The target is a DUF4878 domain-containing protein from Methanofollis fontis, possibly a single domain of it.

Target sequence: MNEDAIWDLLSADAQSKESKDSIYNTIYGIYSQGTKPYDYEITNIDETGAKAIVYVSIKSKVQGYKITSDLEVPFVFEDETWKIDDFVVLI

Starting nanobody, numbered sequentially rather than by an antibody scheme: QVQLQESGGGLVQAGGSLRLSCAASGNLSLVYLRGWYRQAPGKEREFVAGIRSSGITEYADSVKGRFTISRDNAKNTVYLQMNSLKPEDTAVYYCAVILFDRGLGEFVADYWGQGTQVTVSS

The predicted pose of the binder on its target:
Amino acid sequence: MNEDAIWDLLSADAQSKESKDSIYNTIYGIYSQGTKPYDYEITNIDETGAKAIVYVSIKSKVQGYKITSDLEVPFVFEDETWKIDDFVVLI
Amino acid sequence: QVQLQESGGGLVQAGGSLRLSCAASGNLSLVYLRGWYRQAPGKEREFVAGIRSSGITEYADSVKGRFTISRDNAKNTVYLQMNSLKPEDTAVYYCAVILFDRGLGEFVADYWGQGTQVTVSS
């Protein structure tokens, strides 16, 4: 897992609320112990100015079950690219 | 300690709808996921739907698009809106809570409600 790459996807505000270690440990705890993602779909994007909300459905296998997880991921445009504006919504 | 109180089960014809409610009390500060499992006669209890404290919603493939989980944080209550019900949805539905201090990706509940019967006639 490349925690530096994930960190670089976060906005400055999102980085101010987290650490690289906390992000890695959280993602690892959720996804390495039972949940196996195998597909995703962006189902909607709601963009207003320099902000956007991206709606994502992630398909996973969990202990013999197939599930779909629906996420609302906030983005902000900064440093000439779109950044994830809140890490906590991914967990 | 978390206490869970379910309501809204019953008998409904195929194609119909029901809305289940689960009110929670006690210490909710460590809750990671609130959700629903179900158990049909002769089958293992299976995950149905859940909502994480972050707001992420999760659905078993068998109910995706027909069931919707939602919450009212002021009432400490989660809801399961069940539409387009089928006879194979017949089961006892259990409200459940998963805490942060468990393996977060394992979907193993720490607390259970008493269960409410949902029966879908053909």

All structures and effects on binding described here come from a prediction model, not from laboratory measurements.

## Step 1: Ile56→Leu

Ile56, in the binder's CDR2, rests against the target's Leu71, Leu90 and Ile91. The Ile56→Leu variant is predicted to bind less strongly than the starting design, our first running best. The model cannot place it on the target with confidence. Leucine is equally hydrophobic but branches farther from the backbone, so shape may matter here.

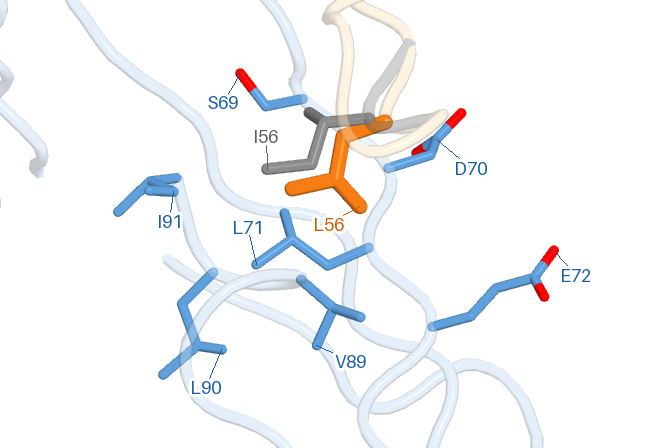
Ile56→Leu laid onto the starting pose near target Leu71, Leu90 and Ile91, with the old side chain gray, the new one orange and target residues blue. Only one of the repeated predictions is pictured each time, with dashes for its possible hydrogen bonds; the text counts only contacts that most of the models share.

## Step 2: Gly105→Gln

Gly105, in CDR3, hydrogen-bonds through its backbone to target Thr35. In the Gly105→Gln variant, predicted binding is weaker than in the running best. No reliable pose emerges. Glycine takes little room and allows unusual backbone angles, and the loop may need either property.

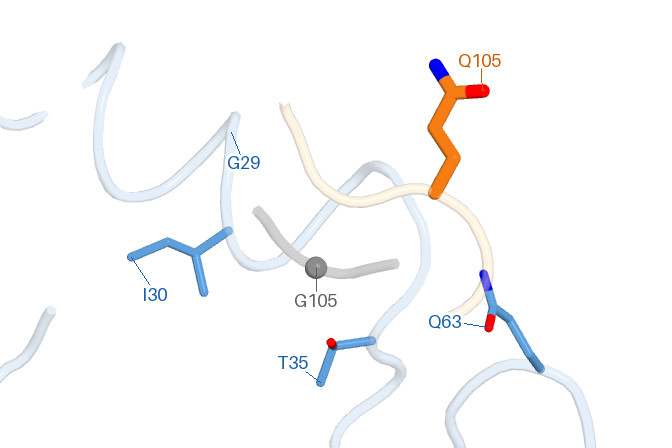
Gly105→Gln laid onto the starting pose near target Gly29, Ile30, Thr35 and Gln63.

## Step 3: Arg52→Leu

Arg52, in CDR2, only grazes the target's Ile30, Ser69, Leu90 and Ile91. One would expect the Arg52→Leu variant to bind more weakly than the running best. Its position on the target is uncertain. Although the surroundings are largely hydrophobic, arginine's reach or charge may matter more than its light contacts suggest.

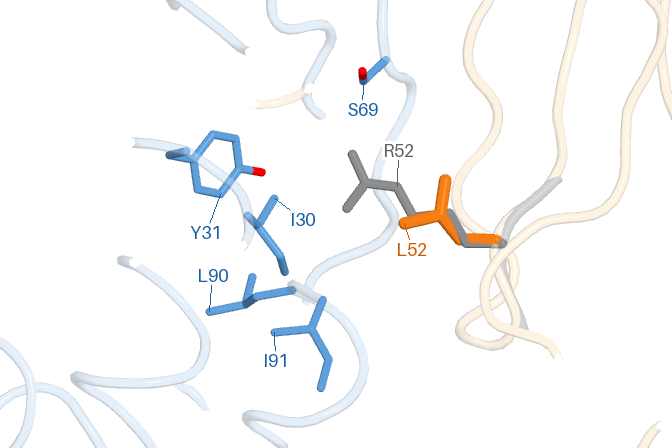
Arg52→Leu laid onto the starting pose near target Ile30, Tyr31, Ser69, Leu90 and Ile91.

## Step 4: Arg52→Tyr

The same lightly touching arginine now becomes an aromatic residue. When introduced into this binder, Arg52→Tyr is predicted to impair binding. The model again finds no dependable pose. Tyrosine can donate a hydrogen bond, but like leucine it lacks the long, flexible, positively charged side chain that this position seems to prefer.

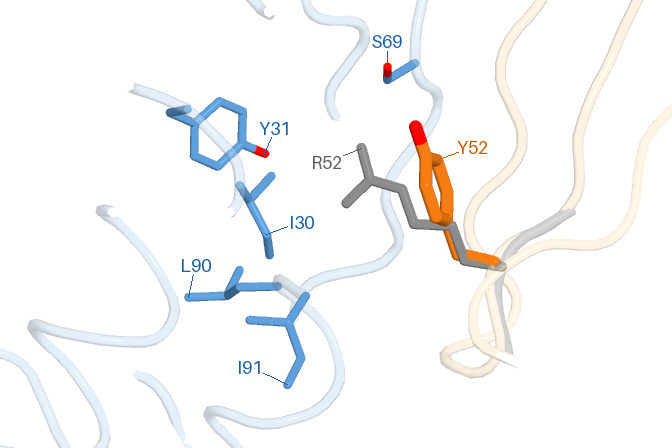
Arg52→Tyr laid onto the starting pose near target Ile30, Tyr31, Ser69, Leu90 and Ile91.

## Step 5: Ile56→Met

This mutation puts an unbranched side chain where binder Ile56 meets target Leu71, Leu90 and Ile91. Ile56→Met is worth a look, because it is computed to impair binding while remaining hydrophobic. The resulting pose is unreliable. Together with leucine, this suggests that the patch suits isoleucine's compact, β-branched shape.

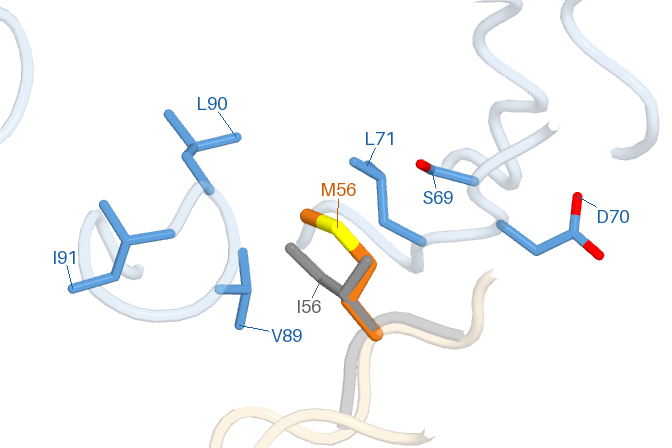
Ile56→Met with target Leu71, Val89, Leu90 and Ile91.

## Step 6: Glu106→Tyr

Glu106, in CDR3, makes a backbone hydrogen bond to target Gln63. The Glu106→Tyr variant is expected to bind less strongly. It has no well-defined placement on the target. Tyrosine has the same backbone groups, so the old contact does not explain the result.

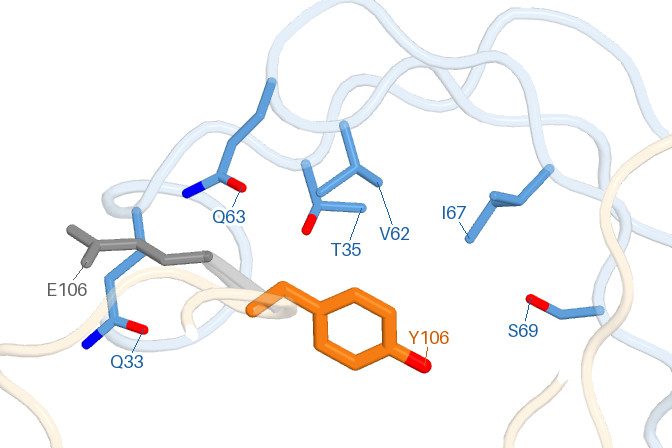
Glu106→Tyr with target Gln33, Thr35, Val62 and Gln63.

## Step 7: Gly105→Asp

Binder Gly105, whose backbone bonds to target Thr35, now gains a short acidic side chain. In the Gly105→Asp variant, modelled binding is weaker than in the running best. The model settles on no convincing complex. Since neutral glutamine also fares poorly, crowding or lost backbone freedom is a likelier cause than charge.

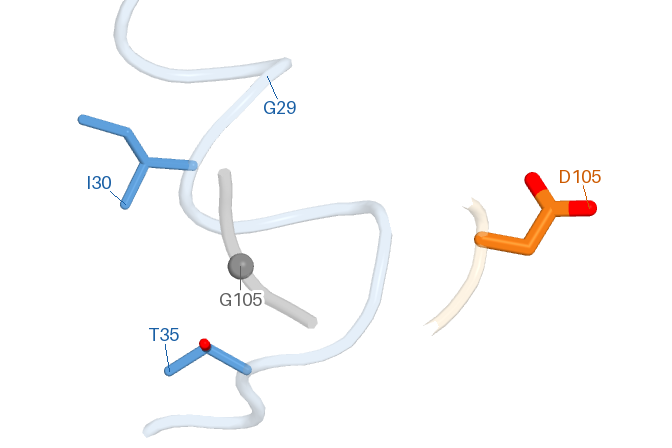
Gly105→Asp laid onto the starting pose near target Gly29, Ile30 and Thr35.

## Step 8: Gly105→Ser

Serine is a smaller addition to the same glycine beside target Thr35. One would expect the Gly105→Ser variant to bind more weakly than the running best. Its pose, too, is uncertain. Long, short, charged and neutral replacements all lose ground, which points to a need for glycine itself in the starting loop.

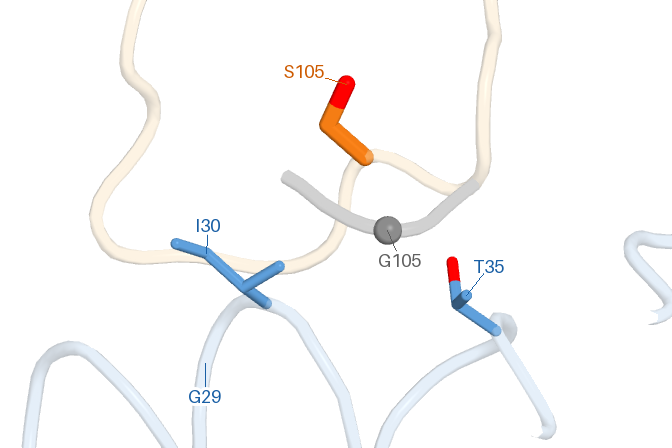
Gly105→Ser laid onto the starting pose near target Gly29, Ile30 and Thr35.

## Step 9: Glu106→Gly

This mutation removes the side chain of binder Glu106, whose backbone bonds to target Gln63. Introducing Glu106→Gly is predicted to impair binding. No trustworthy pose results. Both a larger and a smaller residue do worse, so glutamate may help through its charge or by shaping CDR3, though the contacts cannot tell us.

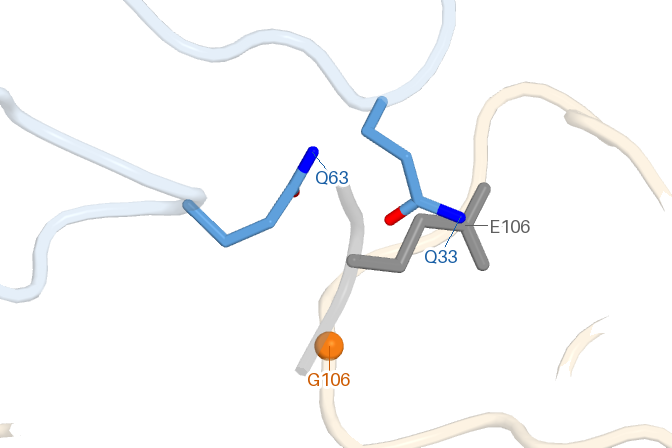
Glu106→Gly with target Gln33 and Gln63.

## Step 10: Phe107→Thr

Phe107, in CDR3, lies against target Val62 and Ile67. Phe107→Thr is notable as a change of both size and polarity, and it is computed to impair binding. The model cannot dock the variant confidently. Threonine presumably covers these hydrophobic residues less well than a phenyl ring does.

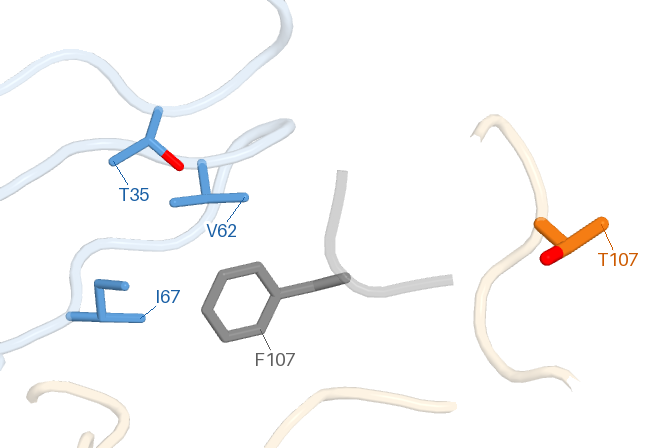
Phe107→Thr with target Thr35, Val62 and Ile67.

## Step 11: Glu58→Asp

Glu58, in CDR2, leans against Ser69 on a target strand and hydrogen-bonds to it. The Glu58→Asp variant is predicted to bind much more strongly, and it becomes the running best.

Asp58 keeps the hydrogen bond but no longer nestles against the serine. Its binder neighbors Thr57 and Tyr59 pair backbone to backbone with target Asp70 and Thr68. A shorter, less flexible acid may reach Ser69 without straining that pairing, although the contacts alone do not account for so large a gain.

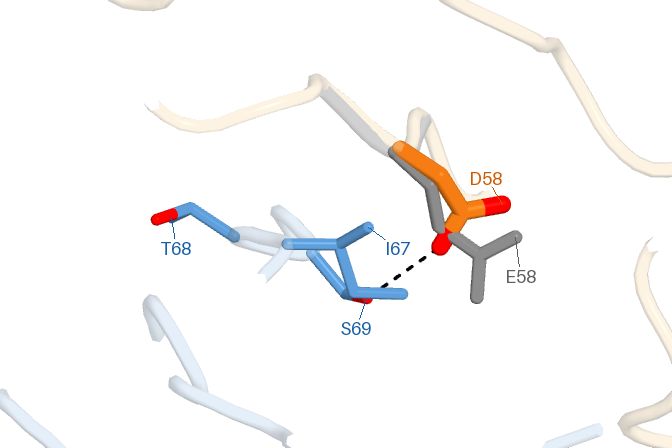
Glu58→Asp with target Ile67, Thr68 and Ser69.

## Step 12: Asp110→Glu

Asp110, in CDR3, has no persistent contact with the target. In the Asp110→Glu variant, predicted binding is stronger than in the running best, so this mutation is carried forward alongside Glu58→Asp.

Glu110 makes no lasting contact either, but the pose shifts. Binder Tyr32 now touches target Ile30, binder Ser54 meets target Val88, and binder Asp61 hydrogen-bonds to target Thr68. Meanwhile, binder Phe107 leaves target Val62 and Ile67. The effect appears indirect, perhaps through the shape of CDR3.

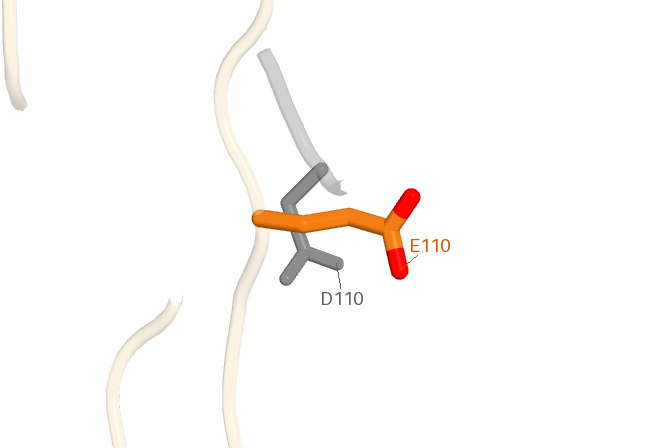
Asp110→Glu, with no target residue close enough to be drawn.

## Step 13: Asp58→Gly

Binder Asp58 hydrogen-bonds to target Ser69, and this mutation removes its side chain. One would expect the Asp58→Gly variant to bind far more weakly than the running best.

Gly58 merely brushes target Thr68 and Ser69. Binder Tyr32 loses its hydrogen bond and side-chain contact with target Ile91, and binder Phe47 parts from target Tyr65. New contacts from binder Glu46 to Tyr65 and binder Arg102 to Ile91 do not compensate. Position 58 seems to need a polar group at the right distance: glycine has none, and glutamate may overreach.

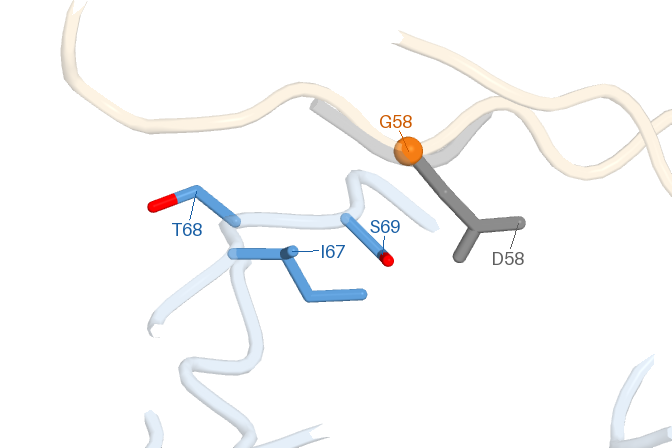
Asp58→Gly with target Ile67, Thr68 and Ser69.

## Step 14: Phe107→Ile

In the running best, binder Phe107 sits against Ile30 on a target helix. Introducing Phe107→Ile is predicted to impair binding.

Ile107 touches target Gln33 instead. Binder Tyr32 and Arg52 both lose hydrogen bonds to the backbone of target Ile91, and binder Ser54 loses touch with target Val88. Neither threonine earlier nor isoleucine here replaces the ring, which suggests that its size or flat shape helps seat the binder.

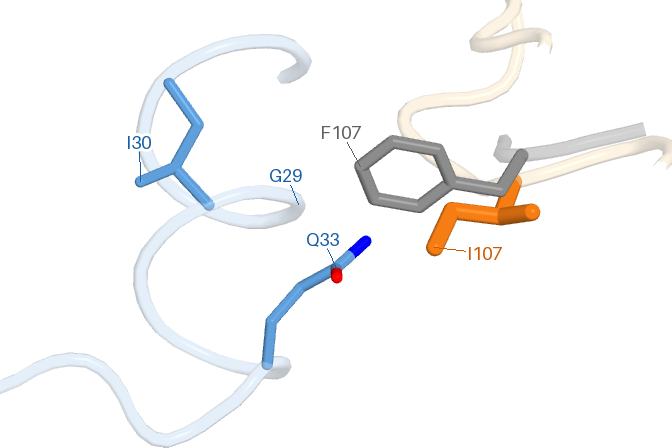
Phe107→Ile with target Gly29, Ile30 and Gln33.

## Step 15: Tyr32→Val

Tyr32, in CDR1, contacts target Ile30 and Ile91 and hydrogen-bonds to the backbone of the latter. Tyr32→Val deserves attention, because it is computed to impair binding severely. The model no longer finds a credible pose. Valine is probably too short to span both isoleucines, and it has no hydroxyl for the hydrogen bond.

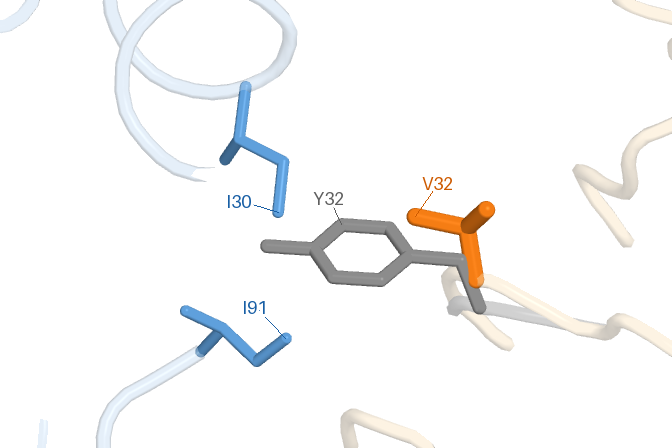
Tyr32→Val laid onto the running best's pose near target Ile30 and Ile91.

## Step 16: Phe100→Ile

Phe100, in CDR3, covers Thr26, Gly29 and Ile30 on the target helix. The Phe100→Ile variant is predicted to bind much less strongly.

Of these partners, Ile100 keeps only Ile30. Binder Arg102 gains a contact with target Ile91, but binder Tyr32 loses its hold on that residue and binder Arg52 loses its hydrogen bond to it. Glycine leaves a shallow spot on a helix, which a flat ring likely covers better than a branched chain.

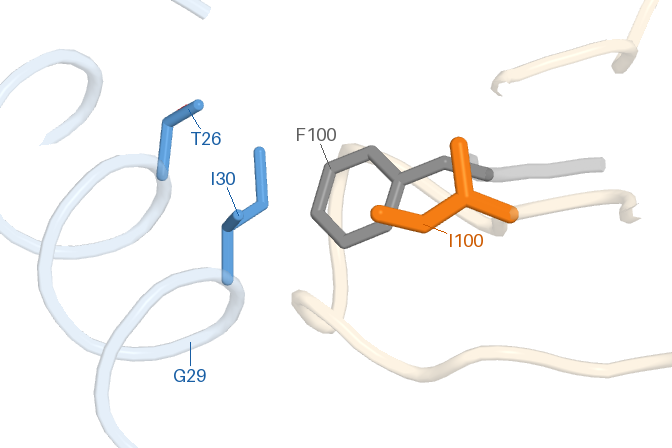
Phe100→Ile with target Thr26, Gly29 and Ile30.

## Step 17: Phe100→Leu

Leucine now replaces the same binder ring over target Thr26, Gly29 and Ile30. In the Phe100→Leu variant, predicted binding is weaker than in the running best, though by less than with isoleucine.

Leu100 also retains only Ile30, and binder Arg102 again meets target Ile91, but the hydrogen bonds to Ile91 survive. Leucine branches at the same carbon as phenylalanine, which may make it less disruptive, yet it still leaves Thr26 and Gly29 uncovered.

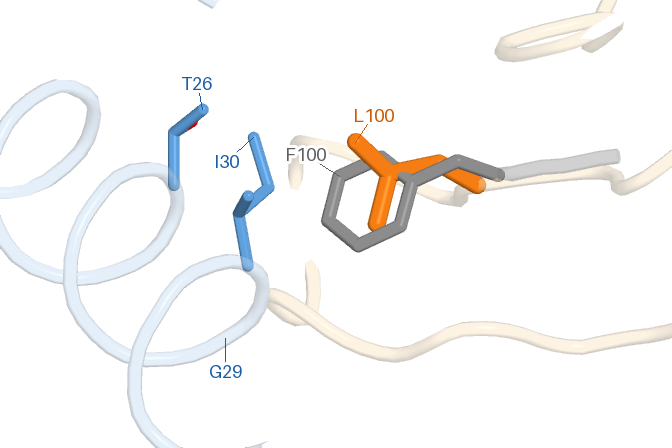
Phe100→Leu with target Thr26, Gly29 and Ile30.

## What the target wants

The best design overall carries Glu58→Asp + Asp110→Glu. It is predicted to bind far better than the start, with moderate confidence in the modelled interface.

Final sequence: QVQLQESGGGLVQAGGSLRLSCAASGNLSLVYLRGWYRQAPGKEREFVAGIRSSGITDYADSVKGRFTISRDNAKNTVYLQMNSLKPEDTAVYYCAVILFDRGLGEFVAEYWGQGTQVTVSS

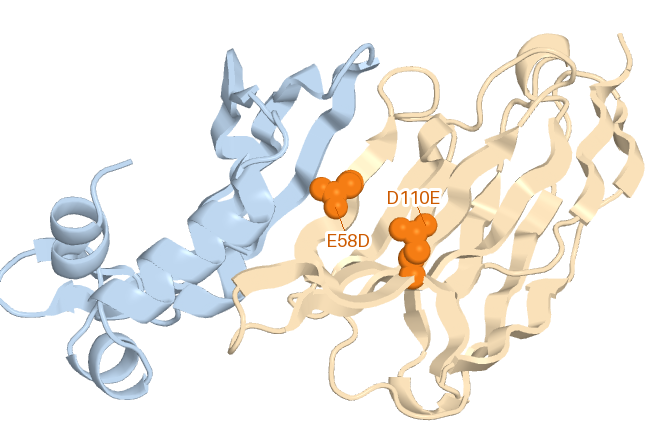
The final complex, with the target pale blue, the binder pale orange and the side chains that differ from the start as orange spheres.

Along the target strand from Lys66 to Asp70, the predictions favor backbone pairing by binder Thr57, Tyr59 and Asp61, with a short acid at position 58 bonding to target Ser69. Binder Lys64 adds a salt bridge to target Asp70, and binder Phe47 lies against target Tyr65 and Ile67, though neither was mutated.

Around target Ile30 and Ile91, they favor aromatic binder residues: phenylalanine at 100 and 107, and tyrosine at 32. Binder position 56 suits isoleucine against target Leu71, Leu90 and Ile91. Position 52 suits arginine, which in the final design hydrogen-bonds to target Tyr31 and the Ile91 backbone. Binder Arg102, also untested, forms a salt bridge with target Glu18 and hydrogen bonds with target Ser22 and Thr26.

Away from direct contact, the predictions prefer glutamate to aspartate at binder position 110. They also favor keeping Gly105 and Glu106, although these were varied only in the starting design. They argue against trading the aromatic rings for smaller side chains, stripping position 58 of its acid, or treating similar hydrophobic residues as interchangeable.